Engineer: The target is an ABC transporter ATP-binding protein, with this sequence: MMLQAKNMSKSFGGVHAVSNCSIKIPEGKITALIGPNGAGKTTLFNMISGTLPSDSGSVRFKGEDITNMKVHERARKGISRTFQMTKTFKNMTVRDNLRLARETTDDKLKIALSQVRLQGFLDHIAGELSYGQGRLLELARSLLLPHTFLMLDEPTAGVNPQIRQEMKQILKDLRKEGKTVLFIEHDMDFVMSISDHIIVLNEGKLLMEGTPKQVRNNPKVLEAYLGK

The starting minibinder is: QEKIFSSKQSDLVIKNLRKAVKIGRKNNLTGDEMLEVFLEMAEKALEENGLEPIDFTEEQKEYLKELAEENKYIFAGQ

In silico complex, binder last:
Amino acid sequence: MMLQAKNMSKSFGGVHAVSNCSIKIPEGKITALIGPNGAGKTTLFNMISGTLPSDSGSVRFKGEDITNMKVHERARKGISRTFQMTKTFKNMTVRDNLRLARETTDDKLKIALSQVRLQGFLDHIAGELSYGQGRLLELARSLLLPHTFLMLDEPTAGVNPQIRQEMKQILKDLRKEGKTVLFIEHDMDFVMSISDHIIVLNEGKLLMEGTPKQVRNNPKVLEAYLGK
Amino acid sequence: QEKIFSSKQSDLVIKNLRKAVKIGRKNNLTGDEMLEVFLEMAEKALEENGLEPIDFTEEQKEYLKELAEENKYIFAGQ
């Protein structure tokens, strides 16, 4: 198991955003975290990445207890989370944007860009990229950090169908390399087509987890989305 | 419309972010403190090299702070 979160809870002023939630992220697999708005998805993501402390519960990463580690300590262990959308310097080259994230060789920068289908863009001004290409550049930046476990927050939000298909292939390639991926998404077609494992939250609690087929066949999942 | 950074401007930004991170490691600075050190050093470096000053947006400053914090912890000893 790459990551285990046990009995995770977080409240904000009496609102129970996550209540006694336990999840397991299998190694070398693509896992989706889904649920209706307000289900606790982002709160759980933040508690796993360490940007938000839990009120209770524990997180283990590759067998190590990381519950009290700060966000950058977890990142050093190999948890790489994409930054929020559009944090590139539009007036710098792609090369220099990547160099800000990590000073390294051109060969390593080219490898990261190739992994996200942006080969040959190193000397382009970042502002010349389309919105979808900008999302791919954000992923490339995360690949320059230790990334045995990748956390993606709505990677296809606002992108066209071509970039969505490219993202799907990129995630498949990363899985083939032995990487582990956890992502939040609301596009059920994307989720069902790419995921090995699906975790469904509702009202701050684990509703179910399983394969795409098991989730598709569970009527309680549909009921949770309609009850919104 | 933002002006494209020259190669020299970009190099100075990157170099001074790394310097601010090294200072932050040595002195256990916060992300906010590393950002302040970076902004001061970058402004001075641009002026000394006869380059146009860069007026970073608040979003860019927040991102630079996050990068400094990442580099302080993830690449310690590099």

All structures and binding outcomes here are computational predictions, not experimental measurements.

The first trial is R18E, in helix 1 of the binder. What happens?

Analyst: The modelled interface deteriorates. The binder's R18 donates hydrogen bonds to the backbone of target R99 and L100. Glutamate cannot donate them, and it puts a negative charge near target E103. Both effects probably hurt, despite a new contact between binder F5 and target F89.

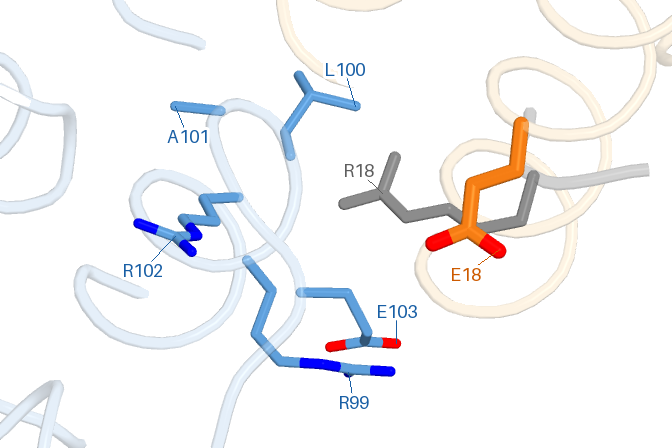
R18E beside target R99, L100 and E103, with the old side chain gray, the new one orange and the target's residues blue. Only one of the repeated predictions is pictured each time, with dashes for its possible hydrogen bonds; the discussion ignores those that don't recur across predictions.

Engineer: What about F5R, in the binder's N-terminal loop?

Analyst: It scores below the incumbent, which is still the starting design. F5 rests against target N91 and M92 and forms a backbone-to-backbone hydrogen bond with N91. Arginine makes no lasting contact. Binder K3 also loses its backbone hydrogen bond to N91, and binder I4 leaves target I125, which suggests that a nonpolar side chain here anchors the whole segment.

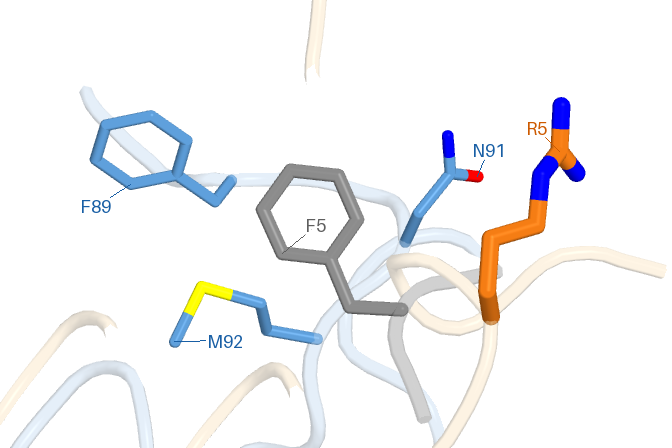
F5R with target F89, N91 and M92.

Engineer: How does Q60F, in binder helix 3, fare?

Analyst: It is inferior by the score. Phenylalanine lies against target F89, as the glutamine does, but the binder shifts. Binder F56, L67 and I74 lose their contacts with target F89, L100 and A75, respectively. Binder E59 gains a salt bridge to target K90, while binder R25 approaches the like-charged target R76. The bulkier ring may not fit the original arrangement.

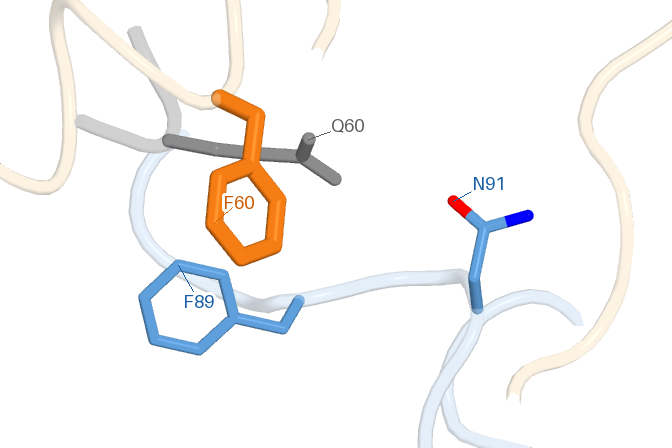
Q60F with target F89 and N91.

Engineer: And Y73M, toward the end of that helix?

Analyst: The score is essentially unchanged, so the incumbent stays. Methionine takes over the tyrosine's contact with target H72, and binder Y63 picks up one with target T88. An aromatic ring appears unnecessary at position 73.

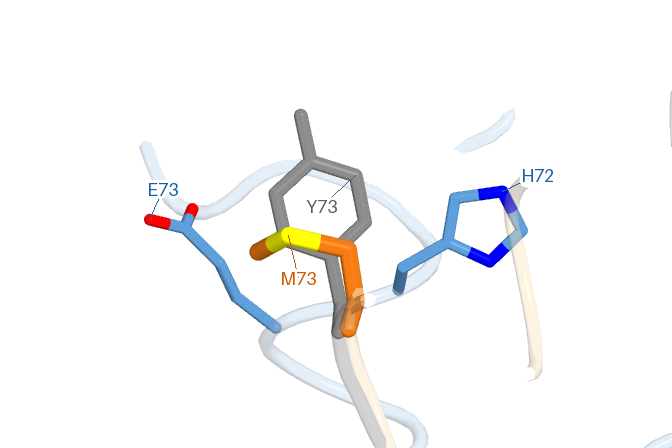
Y73M with target H72 and E73.

Engineer: What does L67F do, in the middle of helix 3?

Analyst: It is predicted to diminish binding. The binder's leucine nestles against target L100 and A101, whereas phenylalanine touches F89 and L100. Some contacts form elsewhere, but binder Y73, I74 and F75 part from target H72, A75 and R102, respectively. The larger side chain probably unsettles the end of the helix.

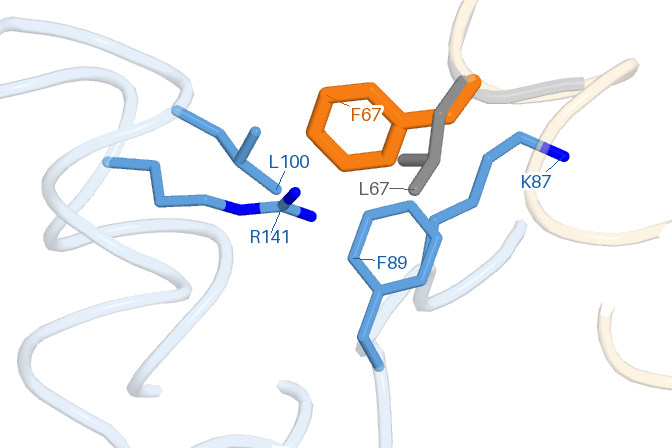
L67F with target K87, F89, L100 and R141, the old binder overlaid on the new pose.

Engineer: One helical turn further along, what comes of E70A?

Analyst: It scores level with the incumbent and is not kept. The binder's glutamate lies against target H72, which alanine only grazes. Meanwhile, binder E59 gains a hydrogen bond to target T86, and binder Y73 a backbone hydrogen bond to target R76. Either the lost contact matters little or these gains offset it.

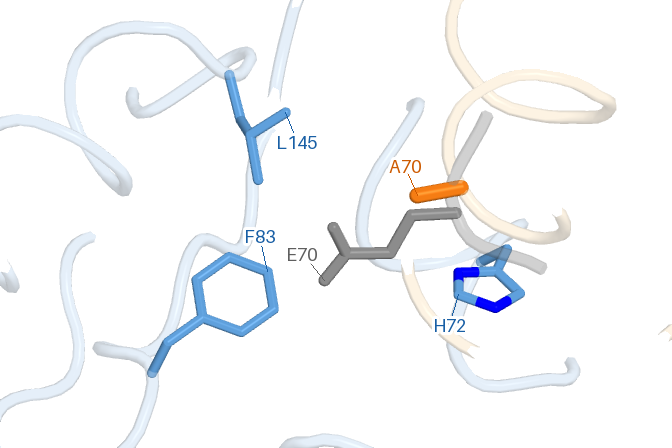
E70A with target H72, F83 and L145.

Engineer: Back at the binder's N terminus, what about E2N?

Analyst: The modelled interface holds steady, and the incumbent remains. Glutamate and asparagine both merely brush target N91, so the charge at this peripheral position seems to matter little.

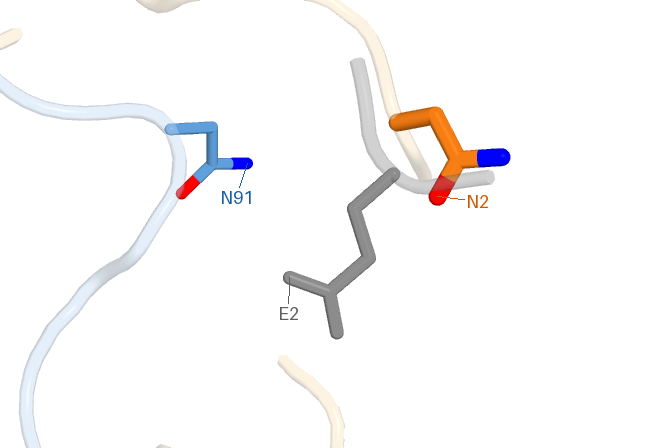
E2N with target N91.

Engineer: How does E69Y, in helix 3, compare?

Analyst: This one scores below the incumbent. The binder's glutamate has only a faint contact with target H72, and tyrosine finds no consistent partner. So small a change in contacts does not explain the drop.

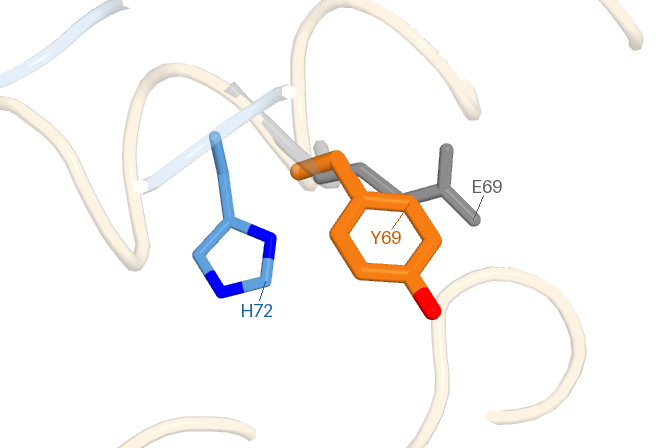
E69Y with target H72.

Engineer: What happens with F5N?

Analyst: Predicted binding diminishes. Like arginine, asparagine gives up the contacts with target N91 and M92, and binder K3 and I4 again lose their hold. Binder S10 and I14 now touch M92, but S10 loses its hydrogen bond to target D96. Since a neutral polar residue also releases the loop, the likely cause is the loss of hydrophobic contact, more than charge.

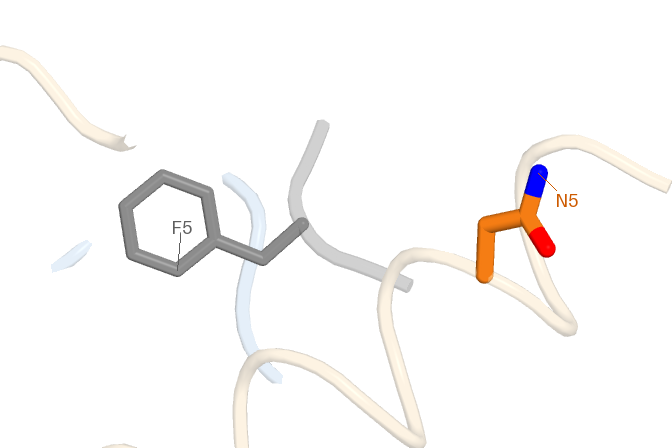
F5N, with the old binder overlaid on the new pose and no target residue near enough to draw.

Engineer: And Q60P?

Analyst: The modelled interface deteriorates sharply. Proline loses the glutamine's contact with target F89, and the binder shifts, separating its F56, L67 and Y73 from target F89, L100 and H72, respectively. Proline lacks a backbone amide hydrogen and may distort helix 3. Both replacements at position 60 move the binder, so this site seems to help set its placement.

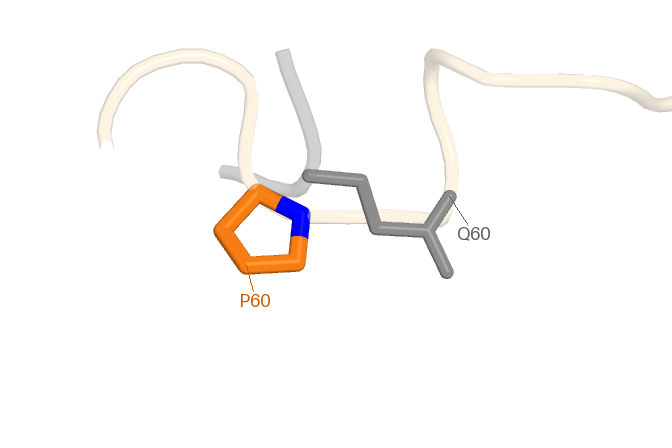
Q60P, with the old binder overlaid on the new pose and no target residue within drawing range.

Engineer: What is the effect of Y63H, in the same helix?

Analyst: By the score, it is inferior. The binder's tyrosine touches target K87, F89 and R141, and forms a hydrogen bond with R141. Histidine stays against K87 and F89 and bonds to the K87 backbone, but it loses R141. Binder F56 also leaves F89. Tyrosine's longer reach is probably what lets it span this patch.

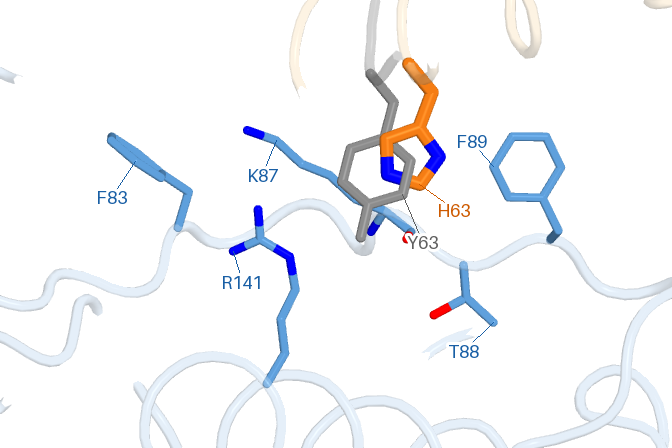
Y63H with target K87, T88, F89 and R141.

Engineer: How about F5I?

Analyst: It scores above the incumbent and takes its place. Isoleucine keeps the backbone hydrogen bond with target N91 and the contacts with N91 and M92, so the contacts alone do not explain the gain. Isoleucine is hydrophobic, unlike arginine and asparagine, and its beta branching may favor an extended backbone suited to pairing with N91.

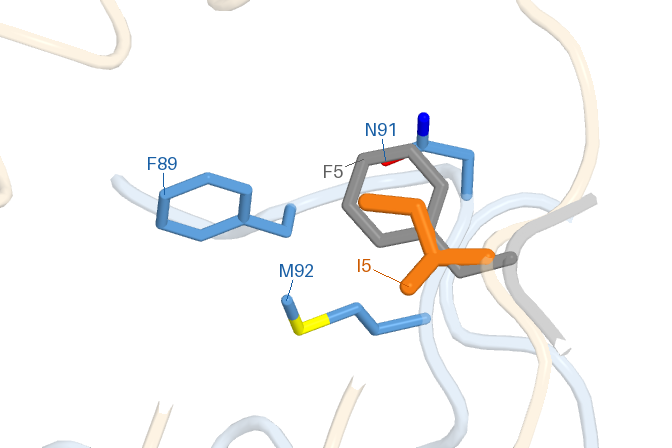
F5I with target F89, N91 and M92.

Engineer: With F5I in place, what does L67F do?

Analyst: It falls far below the new incumbent. Leucine and phenylalanine both touch target L100, but the surroundings change. Binder E70 loses a salt bridge that it makes to target R141 in the incumbent. Binder I14 leaves target D96, and binder I74 trades target P146 for H72. Phenylalanine now costs contacts in both backgrounds, which suggests the space is too tight for it.

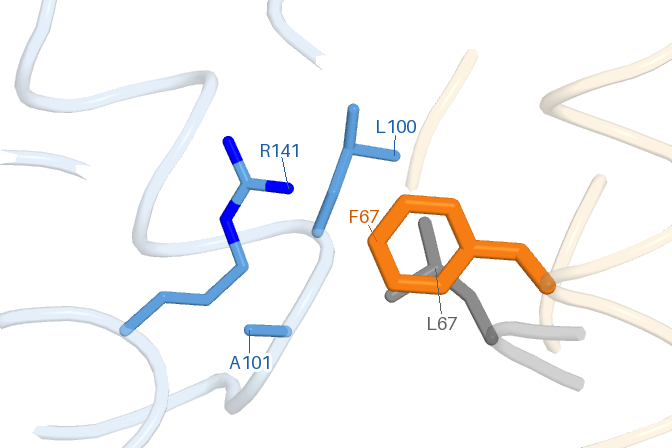
L67F with target L100, A101 and R141.

Engineer: And Y73V, also on top of F5I?

Analyst: The modelled interface improves, so the incumbent becomes F5I+Y73V. Before the mutation, binder Y73 touches target H72 and has a backbone hydrogen bond to target R76. Valine gives up that bond, keeps H72 and adds target E73. Given that methionine makes no difference in the starting design, a compact side chain may be what fits best here.

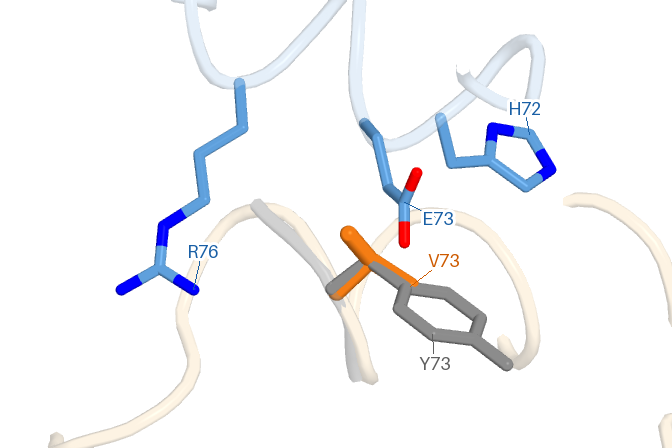
Y73V with target H72, E73 and R76.

Engineer: What comes of I4L, in the N-terminal loop?

Analyst: It ties with the incumbent, more or less, and is not carried forward. Both residues lie against target N91 and I125. They match in size and hydrophobicity, and this spot seems indifferent to where the side chain branches.

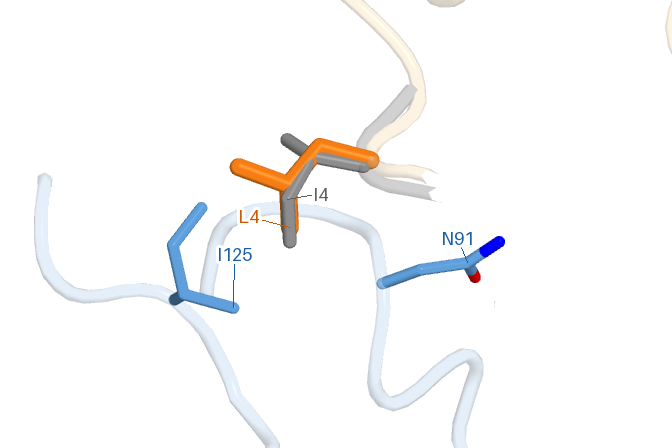
I4L with target N91 and I125.

Engineer: What about L67E?

Analyst: It is predicted to diminish binding greatly. Glutamate forms a salt bridge with target R141 but gives up the leucine's contact with target L100. Binder Y63 also loses the hydrogen bond it makes to the backbone of target K87 in the incumbent. The ion pair probably cannot repay the cost of putting a charge in a hydrophobic spot. Taken with the phenylalanine trials, this suggests that both size and nonpolar character matter here.

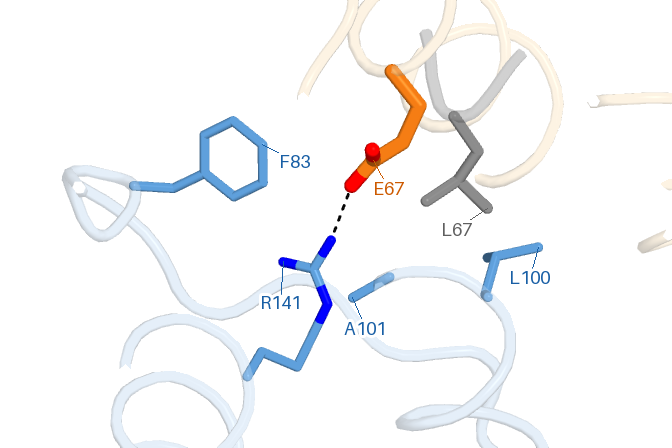
L67E with target F83, L100, A101 and R141.

Engineer: Which design comes out on top?

Analyst: F5I+Y73V, which scores far above the starting design and has a confidently predicted interface. Its sequence is: QEKIISSKQSDLVIKNLRKAVKIGRKNNLTGDEMLEVFLEMAEKALEENGLEPIDFTEEQKEYLKELAEENKVIFAGQ

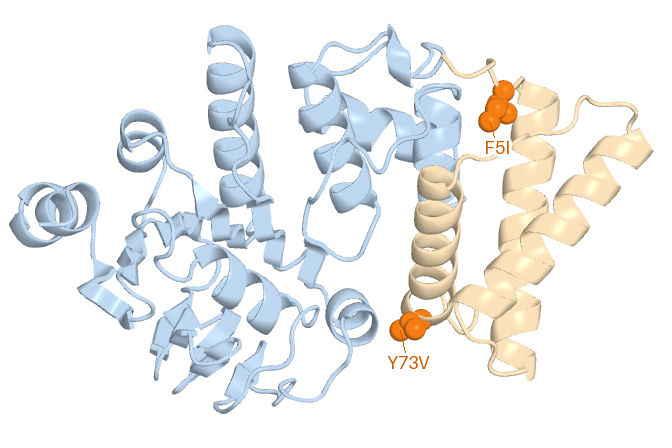
The final complex, with the target pale blue, the binder pale orange and the side chains changed by F5I+Y73V as orange spheres.

Engineer: So what does this target want from a binder?

Analyst: The predictions favor an N-terminal loop that pairs its backbone with target N91. Binder position 5 needs a hydrophobic side chain against target M92, with isoleucine preferred to phenylalanine. Position 4 accepts isoleucine or leucine against target I125.

In helix 1, they favor keeping R18 as a donor to the backbone of target R99 and L100. Binder S10, D11 and I14 also engage the target's D96 to L100 stretch, though no trial changes them.

In helix 3, they favor glutamine at 60 beside target F89, tyrosine at 63 reaching target R141, leucine at 67 against target L100, and a compact valine at 73 beside target H72 and E73. Binder F56 and L64 add to the cover of F89, E66 pairs with target K87, and I74 and F75 meet target P146 and L145, but these positions are untested. Position 2 tolerates asparagine, and position 70 tolerates alanine in the starting design, although its glutamate pairs with target R141 in the final one.

The predictions disfavor polar residues at 5, an acid at 18, phenylalanine or proline at 60, histidine at 63, phenylalanine or glutamate at 67, and tyrosine at 69. A new salt bridge or aromatic contact tends not to pay when it displaces the contacts already holding the binder in place.